The target is a response regulator transcription factor from Pseudomonadota.

Target sequence: MQTRTMKILLVDDHPLFRDGVALLLKELDPAVQIWHASNVREALAALDSGAGIELILLDVILPGTHGLQALEEVRERHPGVPLVMMSSLEDQVTIVRSIQLGAMGFIPKSASSQQMFEALRTVLAHGIYVPPLSLAGMALAIPVQPRTSPVELGLTPRQTQVLRLILEGKPMKLIAQELGLTHNTAKTHVSAVLRVLDVTTRTQAIVAASRMGLVLGDDAS

Starting minibinder sequence: MSREQLEKLIVDVMLILLQANQEGRISQESFEEIRDELYEAFDYLAQKDYDARRMLRIIIDIAEKLKKNVKMNEEFSEIFEFLFELLKAQ

Predicted structure:
Amino acid sequence: MQTRTMKILLVDDHPLFRDGVALLLKELDPAVQIWHASNVREALAALDSGAGIELILLDVILPGTHGLQALEEVRERHPGVPLVMMSSLEDQVTIVRSIQLGAMGFIPKSASSQQMFEALRTVLAHGIYVPPLSLAGMALAIPVQPRTSPVELGLTPRQTQVLRLILEGKPMKLIAQELGLTHNTAKTHVSAVLRVLDVTTRTQAIVAASRMGLVLGDDAS
Amino acid sequence: MSREQLEKLIVDVMLILLQANQEGRISQESFEEIRDELYEAFDYLAQKDYDARRMLRIIIDIAEKLKKNVKMNEEFSEIFEFLFELLKAQ
């Protein structure tokens, strides 16, 4: 048995976008009740009204409010209402700051219709939605060292070519394909490069290369 | 080690936690516990006189707990390998 009416507040100053999100929500749950606000003042008025709003979808960029200030204002006044950010701001620090400030998720407004539908389904099921993690974004924490060249490490031109593919994050299958090698032959070349770097995995090679400031010059063409 | 570098490490651990939760690879109980520990780590880092070596130890301990509580697949195995190499590089 089941159903109760979910009460959702949409906060965004773009009526067409709000209408699109509302249509997706109704497709997922036809009984949903939706309140609309175009700014933080209207959002707080709706929350203060006693309507029993159970979820807030909040645009980060609203009239008179910038960045995460809208999130802070709403959370300060209504900390018990789950809130999910919707925003064109997609960098990893912004996503985590939203969660740290109490958001239950972050949906990029650049999401395709299918991604938006999936994110809204997750949120309606009381899950947390975030964009996929990027290993490249994680590498930004690595301290930069003075630059080193492949020649200083004793890498041959062939090994430098192999190392370039490793540093691009390519899986073994693609490395073999780009080098025109069987999987086993590519594995042998990768292992040789790992030994030169004194590491045992491709992930360790990425970290080691970053730590030593390795510069591979333009030897691909 | 700068405050910005330590903050980015905490951010990385939080993002891994959030992804594991989204994929259903961590229990709700463990998710909430580790999330709260990460919030405490952010609070410690915000102190004017924080100890960077202690901060790094806190981050490592949280990352180890997270790895222990995530249902592994090949993707998460690579993610955690990368995370711990980042932590060792400090």
């Amino acid at each position: 048995m089941q159903t109760r009416t979910m009460k959702i507040l949409l906060v965004d100053d773009h009526p067409l976008f709000r209408d699109g999100v509302a249509l997706l929500l109704k497709e997922l749950d036809p009984a949903v009740q939706i309140w609309h606000a175009s700014n933080v003042r209207e959002a707080l008025a709706a929350l203060d009204s006693g309507a029993g709003i159970e979820l807030i979808l909040l645009d980060v960029i609203l009239p008179g409010t910038h960045g995460l200030q809208a999130l802070e204002e709403v959370r300060e006044r209504h900390p018990g209402v789950p809130l999910v950010m919707m925003s064109s701001l997609e960098d990893q620090v912004t996503i985590v700051r939203s969660i740290q400030l109490g958001a239950m998720g972050f949906i990029p407004k650049s999401a395709s219709s299918q991604q938006m539908f999936e994110a809204l389904r997750t949120v309606l099921a009381h899950g947390i939605y975030v964009p996929p993690l990027s290993l490249a974004g994680m590498a930004l924490a690595i301290p930069v060292q003075p630059r080193t060249s492949p020649v200083e490490l004793g890498l041959t031109p062939r090994q430098t070519q192999v190392l370039r593919l490793i540093l691009e994050g390519k899986p073994m299958k693609l490395i073999a394909q780009e080098l025109g090698l069987t999987h086993n032959t590519a594995k042998t070349h990768v292992s040789a490069v790992l030994r030169v770097l004194d590491v045992t995995t491709r992930t360790q090679a990425i970290v080691a290369a970053s730590r030593m400031g390795l510069v591979l010059g333009d030897d691909a063409s | 080690m700068s405050r910005e570098q330590l903050e980015k490490l905490i951010v990385d651990v939080m993002l891994i936690l959030l992804q594991a939760n989204q994929e259903g690879r961590i229990s709700q109980e463990s998710f909430e516990e580790i999330r709260d520990e990460l919030y405490e780590a952010f609070d410690y880092l915000a102190q004017k006189d924080y100890d960077a070596r202690r901060m790094l130890r806190i981050i490592i301990d949280i990352a180890e707990k997270l790895k222990k509580n995530v249902k592994m697949n090949e993707e998460f195995s690579e993610i955690f390998e990368f995370l711990f190499e980042l932590l060792k590089a400090q």

Every structure and every effect on binding described here comes from computation, not from experiment.

## Trial 1: Two arginines

We begin by mutating Glu7 to Arg and Gln19 to Arg in binder helix 1. The starting design, our parent sequence, cannot be placed reliably on the target, so we cannot say what either residue touches. Following these mutations, the complex is predicted to be less stable. The more positively charged variant has no dependable placement either, and we keep the parent sequence.

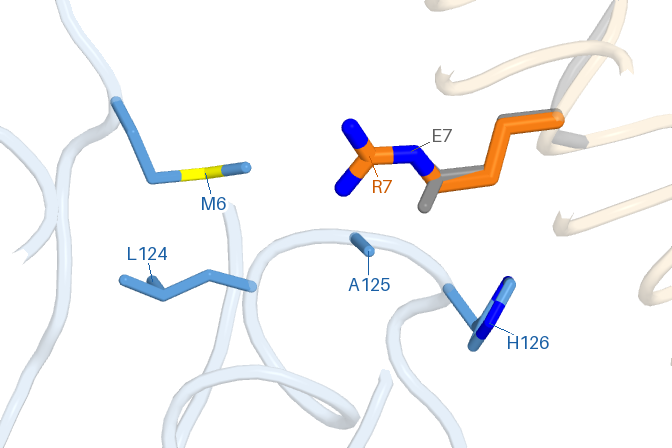
Glu7 to Arg near target Leu124, Ala125 and His126, with the old binder laid onto the new pose, the old side chain gray, the new one orange and target residues blue. The close-ups each come from a single predicted structure, whose polar contacts are dashed; some don't hold up in repeat predictions, and the text doesn't count them.

## Trial 2: Positions 12 and 31

Asp12 to Val removes a charge from binder helix 1, while Phe31 to Gln removes an aromatic ring from helix 2. In the prediction, the pair appears to compromise binding. The binder's position remains uncertain, so no contact explains the loss, and both mutations are dropped.

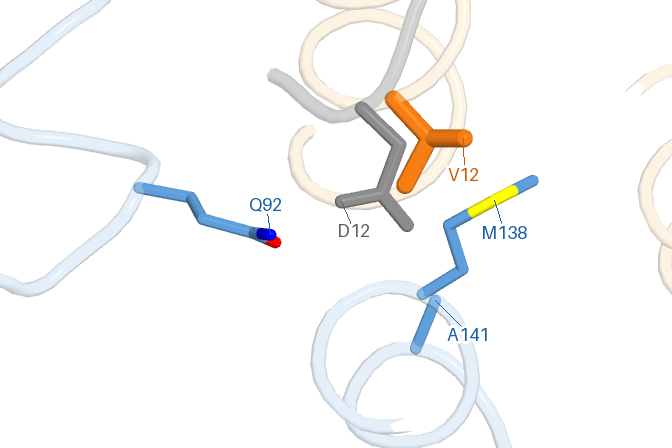
Asp12 to Val, with target Gln92, Met138 and Ala141.

## Trial 3: Serine at position 8

Lys8 to Ser trades a long, positive side chain in binder helix 1 for a short, neutral one. The takeaway is that predicted binding deteriorates. We can attribute the loss to this single mutation, though we lack a trustworthy structure to explain it. Lys8 stays.

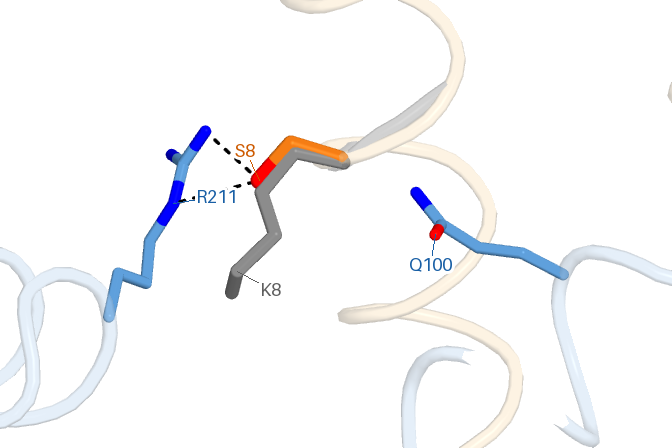
Lys8 to Ser, with target Gln100 and Arg211 and the old binder overlaid on the new pose.

## Trial 4: Positions 5 and 82

Gln5 to Thr in binder helix 1 and Phe82 to Val in helix 4 both introduce smaller, branched side chains. With these mutations, the modelled complex is about equally stable. Since neither design docks convincingly, this says little about what the positions need. The parent sequence is unchanged.

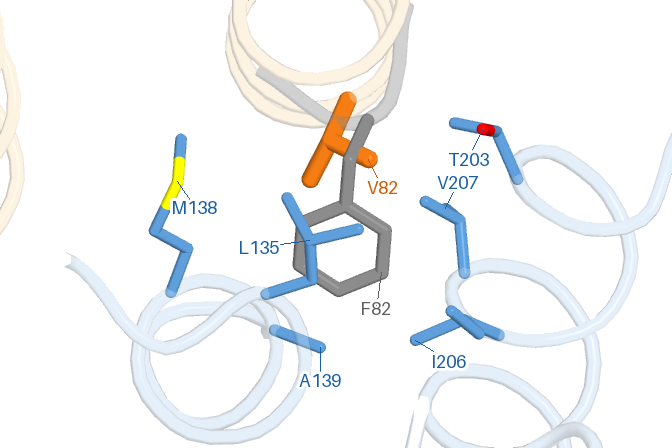
Phe82 to Val, with target Leu135, Met138, Ile206 and Val207.

## Trial 5: Positions 19 and 86

Gln19 to Ile makes binder helix 1 more hydrophobic, and Leu86 to Tyr adds a ring to helix 4. According to the calculation, the combination appears to weaken binding. No reliable contacts emerge to tell us why, and neither mutation is kept.

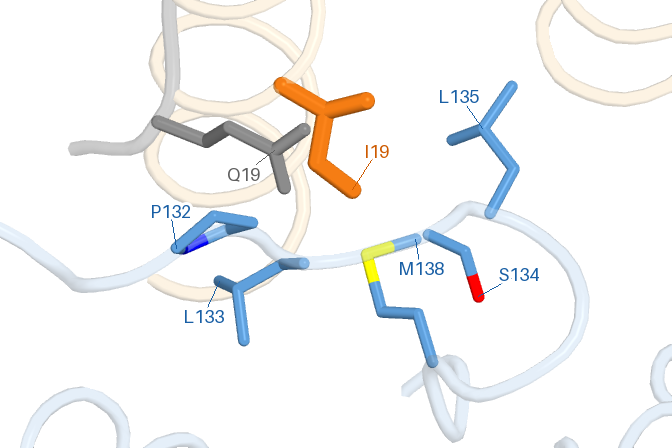
Gln19 to Ile, with target Pro132, Leu133 and Leu135.

## Trial 6: Two leucines in helix 1

The binder mutations Leu15 to Glu and Leu18 to Phe place a charge and a bulky ring about one helical turn apart. The result is poorer predicted binding. Either could disturb a hydrophobic helix face, but without a settled pose that is conjecture. We retain both leucines.

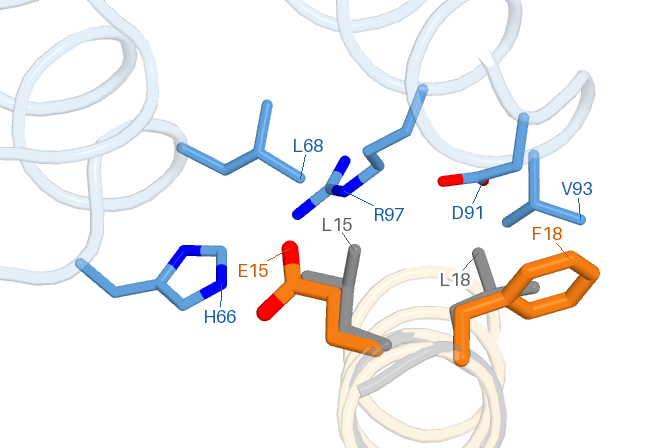
Leu15 to Glu and Leu18 to Phe, with target His66, Leu68, Val93 and Arg97 and the old binder superimposed on the new pose.

## Trial 7: Positions 11 and 39

Val11 to Met lengthens a side chain in binder helix 1, and Tyr39 to Lys puts a positive charge on helix 2. After these changes, the complex is expected to be less stable. Its geometry is still unresolved, leaving the cause open, and we discard the pair.

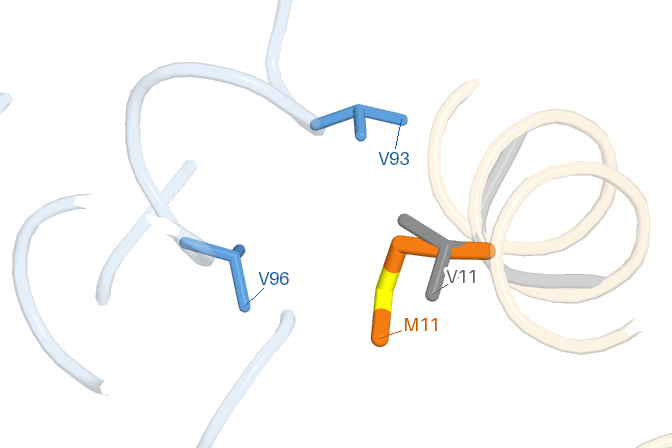
Val11 to Met, with target Val93 and Val96 and the old binder overlaid on the new pose.

## Trial 8: Aspartate at position 15

Leu15 to Asp is the only mutation here, in binder helix 1. It appears to impair computed binding, so Leu15 stays. There is no dependable pose, but both acidic replacements at this position have now accompanied a loss. We might infer a preference for a nonpolar side chain; aspartate is also a poor helix former.

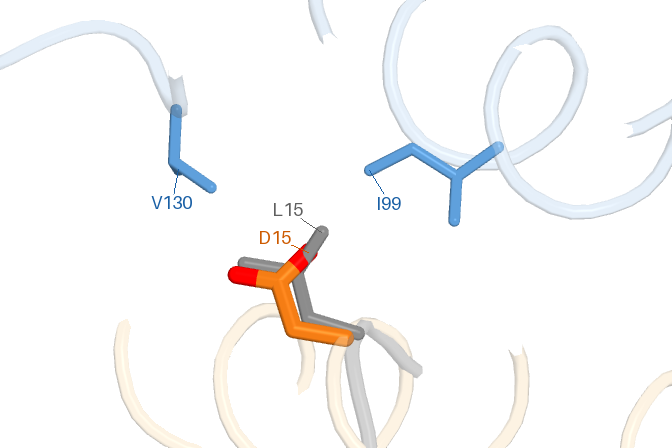
Leu15 to Asp, with target Ile99 and Val130 and the old binder laid onto the new pose.

## Trial 9: Changes in three helices

The binder receives Gln22 to Met in helix 1, Phe42 to Thr in helix 2 and Phe82 to Trp in helix 4. The upshot is that predicted binding declines. With simultaneous changes and no credible placement, we cannot single out a cause. None is carried forward.

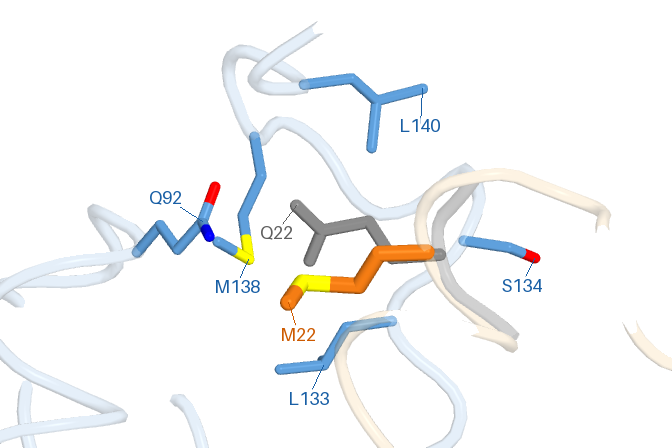
Gln22 to Met, with target Gln92, Leu133 and Met138 and the old binder superimposed on the new pose.

## Trial 10: Positions 11, 15 and 31

Val11 to Tyr and Leu15 to Trp add large rings to binder helix 1, while Phe31 to Asp swaps a ring for a charge in helix 2. Following these mutations, the computed complex is less stable. Crowding or poorer folding could contribute, but the structure is too uncertain to say. The parent sequence stands.

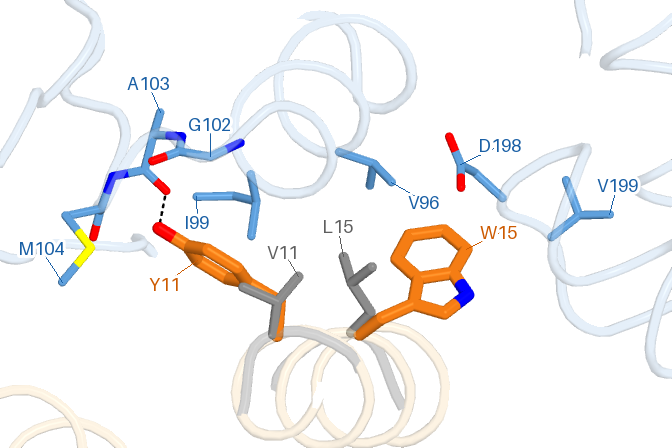
Leu15 to Trp and Val11 to Tyr, with target Val96, Ile99 and Met104 and the old binder overlaid on the new pose.

## Trial 11: Positions 15 and 85

Leu15 to Ile moves a side-chain branch closer to the backbone of binder helix 1, and Glu85 to Arg reverses a charge on helix 4. In the model, the pair appears to hurt binding and is set aside. Again there are no reliable contacts to read, and we cannot blame either mutation alone.

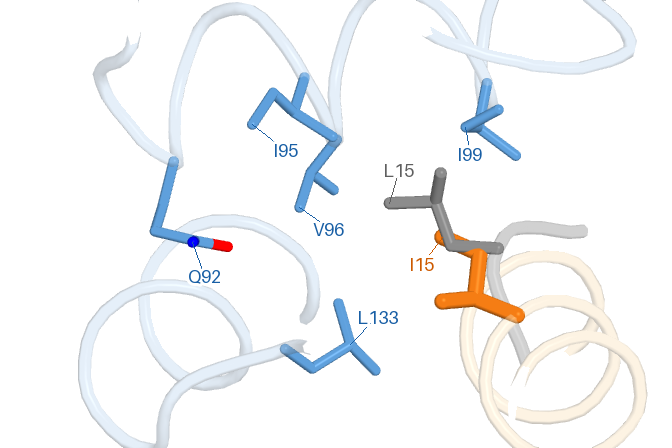
Leu15 to Ile, with target Gln92, Ile95, Val96 and Leu133.

## Trial 12: Asparagine at position 12

Asp12 to Asn replaces a carboxylate in binder helix 1 with a neutral amide of nearly the same size. The aspartate has no contacts we can assign. Here the takeaway is that predicted binding improves greatly, and this variant becomes the parent sequence.

The binder now has a well-defined pose, in which Asn12 rests against target Met138 and hydrogen bonds to its backbone. An amide can donate a hydrogen bond, which a charged aspartate cannot, and it costs less to remove from water. Both properties plausibly help. Valine also removes the charge in trial 2, without a gain, which suggests that the hydrogen bond matters, although Phe31 to Gln clouds that comparison.

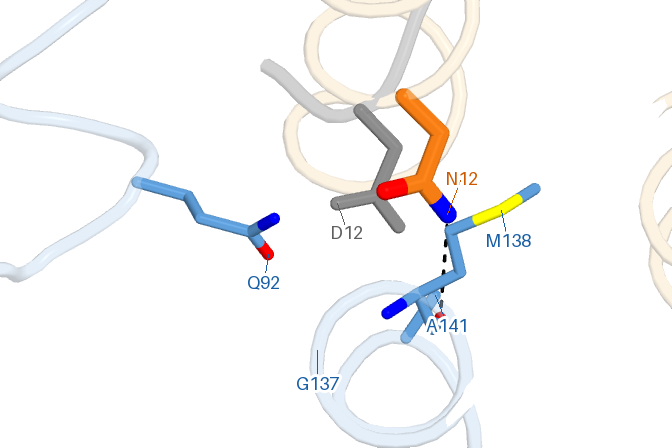
Asp12 to Asn, with target Gln92, Gly137, Met138 and Ala141.

## Trial 13: Asparagine at position 22

Gln22 to Asn shortens a side chain in binder helix 1 by one carbon. The glutamine lies against target Tyr129 and hydrogen bonds to the backbone of target Val130. With this mutation, the complex is predicted to be less stable, so we keep Gln22.

Asn22 only grazes target Ile128, Tyr129 and Val130, and the hydrogen bond is gone. Elsewhere, binder Glu85 gains contact with target Thr203, while the backbone of binder Ala89 loses a hydrogen bond to target Arg211. The likely lesson is reach: the same amide on a shorter side chain falls short of its partner.

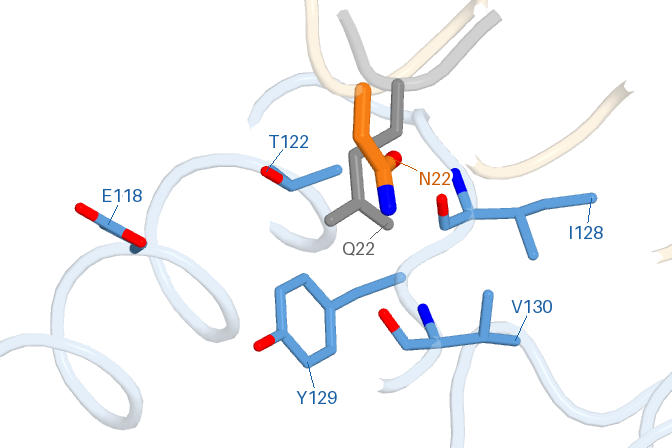
Gln22 to Asn, with target Ile128, Tyr129 and Val130.

## Trial 14: Methionine at position 82

Next comes Phe82 to Met in binder helix 4. The ring sits in a largely hydrophobic patch formed by target Leu135, Met138, Ala139, Thr203, Ile206 and Val207. By the calculation, the mutation appears roughly neutral, and the parent sequence keeps Phe82.

Met82 touches the same residues, suggesting that a flexible nonpolar chain can stand in for the ring. Binder Glu81 gains a hydrogen bond to target Thr201, while binder Leu83 loses contact with target Met138 and binder Ala89 loses its backbone hydrogen bond to target Arg211. These shifts may offset one another.

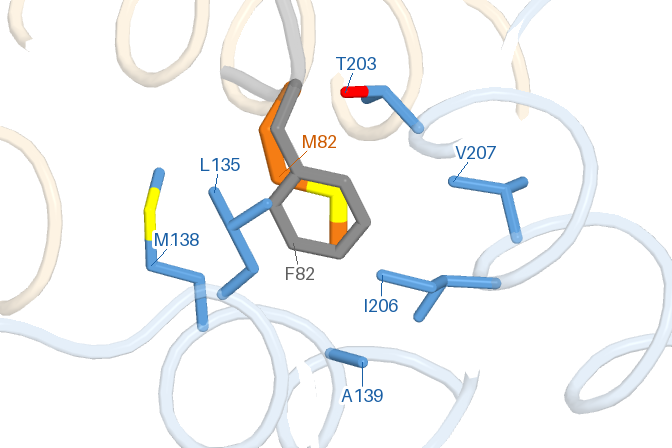
Phe82 to Met, with target Leu135, Met138, Ala139, Thr203, Ile206 and Val207.

## Trial 15: Positions 11 and 89

We combine Val11 to Ser in binder helix 1 with Ala89 to Leu in helix 4. Val11 contacts target Gln92, Val93 and Val96, and the Ala89 backbone hydrogen bonds to target Arg211. The result is better predicted binding, and both mutations enter the parent sequence.

Ser11 keeps the same neighbours. Leu89 packs against target Ile142, Val207 and Arg211 in place of the hydrogen bond. Binder Glu7 and Leu15 gain contacts with target Val93 and Ile95, respectively, while binder Ile79 loses touch with target Leu133. Leucine may cover nonpolar surface beyond alanine's reach, and the smaller serine may let helix 1 settle closer, but this trial cannot divide the credit.

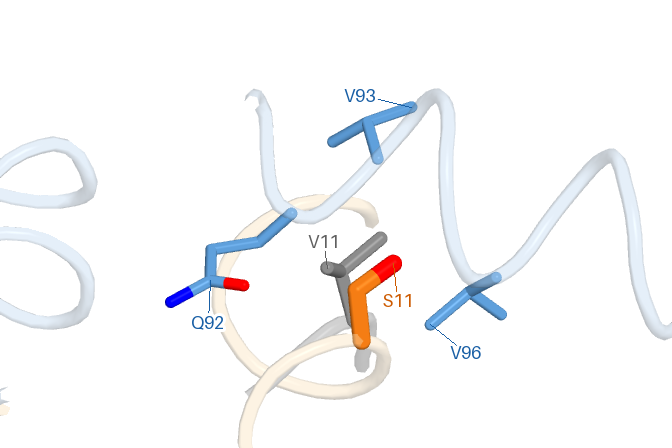
Val11 to Ser, with target Gln92, Val93 and Val96.

## Trial 16: Positions 19, 39 and 90

The binder mutations are Gln19 to Tyr in helix 1, Tyr39 to Glu in helix 2 and Gln90 to Asn at the C-terminus. Gln19 hydrogen bonds to the backbone of target Leu133, Tyr39 leans on target Gln100, and Gln90 has no consistent partner. Following these mutations, the modelled complex is more stable, and all three join the parent sequence.

Tyr19 gives up the hydrogen bond and lies across target Val130, Pro132 and Leu133. Glu39 makes no lasting target contact, Asn90 just brushes target Pro143, and binder Ile79 regains target Leu133. A broad ring covering a hydrophobic loop is a plausible source of the gain, though it is not tested alone. The earlier arginine and isoleucine at position 19 lack such a ring, but they also come with other mutations and a different parent sequence.

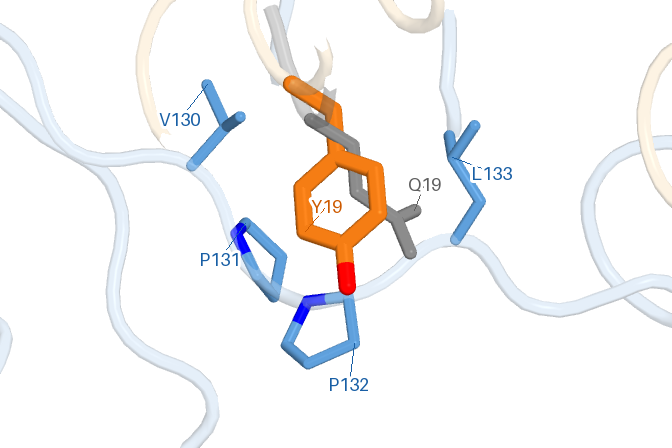
Gln19 to Tyr, with target Val130, Pro131, Pro132 and Leu133.

## Trial 17: Positions 8, 79 and 85

Lys8 to Leu in binder helix 1 accompanies Ile79 to Tyr and Glu85 to Met in helix 4. Lys8 touches target Val93 and Ala141 and hydrogen bonds to the backbone of target Leu140. Ile79 contacts target Leu133 and Met138, while Glu85 has no regular target partner. In the prediction, the set appears to compromise binding, and it is not kept.

Leu8 packs against target Val93, Leu140 and Ala141, but its side chain cannot hydrogen bond. Tyr79 touches target Leu133 and bonds to its backbone, yet loses Met138. Met85 reaches target Thr203 and Val207. The new contacts may simply be worth less than those surrendered.

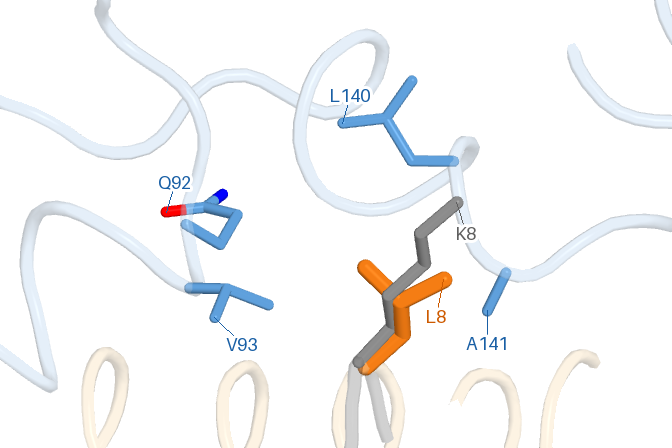
Lys8 to Leu, with target Gln92, Val93, Leu140 and Ala141.

## Trial 18: Positions 5, 8 and 79

Lys8 to Leu and Ile79 to Tyr return, now with Gln5 to Thr in binder helix 1. Gln5 only skims target Pro143; as before, Lys8 bonds to the target Leu140 backbone and Ile79 touches target Leu133 and Met138. The takeaway is that predicted binding worsens, and the parent sequence stays.

Thr5 has no persistent target contact, Leu8 meets target Ala139 and Leu140, and Tyr79 again trades target Met138 for a hydrogen bond to the Leu133 backbone. Binder Leu9 also loses target Ala141. The repeated loss casts suspicion on the shared mutations at positions 8 and 79, without separating them.

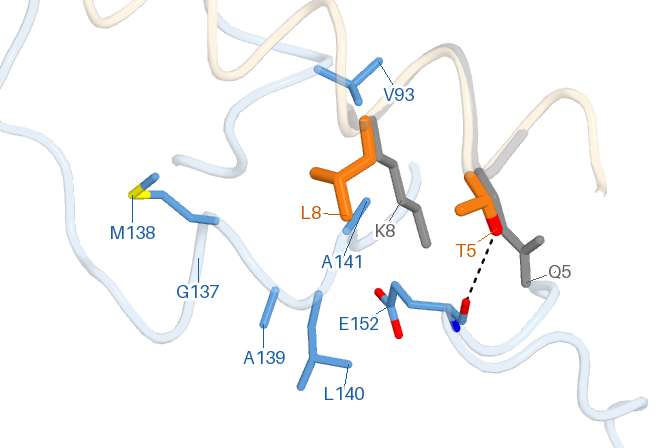
Lys8 to Leu and Gln5 to Thr, with target Val93, Ala139, Leu140 and Ala141 and the old binder laid onto the new pose.

## What the target wants from a binder

The best design comes from trial 16 and is predicted to bind far better than the start. It carries Val11 to Ser, Asp12 to Asn, Gln19 to Tyr, Tyr39 to Glu, Ala89 to Leu and Gln90 to Asn.

Final sequence: MSREQLEKLISNVMLILLYANQEGRISQESFEEIRDELEEAFDYLAQKDYDARRMLRIIIDIAEKLKKNVKMNEEFSEIFEFLFELLKLN

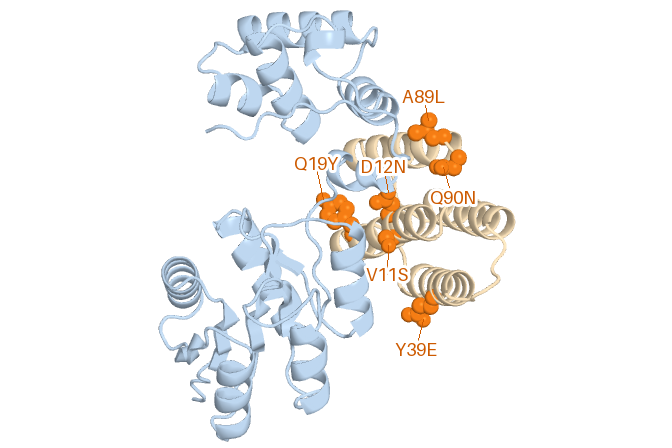
The whole final complex, with the target pale blue, the binder pale orange and side chains that differ from the start as orange spheres.

The predictions favor a largely hydrophobic interface carried by binder helices 1 and 4, with polar side chains that reach the target's backbone. Binder Lys8, Asn12 and Gln22 make these hydrogen bonds, to target Leu140, Met138 and Val130, respectively. The neutral amide at position 12 has the strongest support, and positions 8 and 22 seem to need their length.

Around these bonds, the predictions favor nonpolar cover. Binder Met14, Leu15 and Leu18, helped by Phe42 from helix 2, meet the target helix bearing Val96 and Ile99. Binder Ile16, Tyr19 and Ile79 gather around target Leu133. On helix 4, phenylalanine or methionine at position 82 and leucines at 86 and 89 suit the surface around target Met138, Ile142 and Val207. A small residue at position 11 and a ring at 19 fit well, although they, like Leu89, are supported only in combination with other mutations.

The predictions argue against aspartate at binder position 12, acidic residues at 15, and shortening Lys8 or Gln22. They also disfavor pairing Leu8 with Tyr79, which gives up both the hydrogen bond to target Leu140 and a nonpolar contact with target Met138.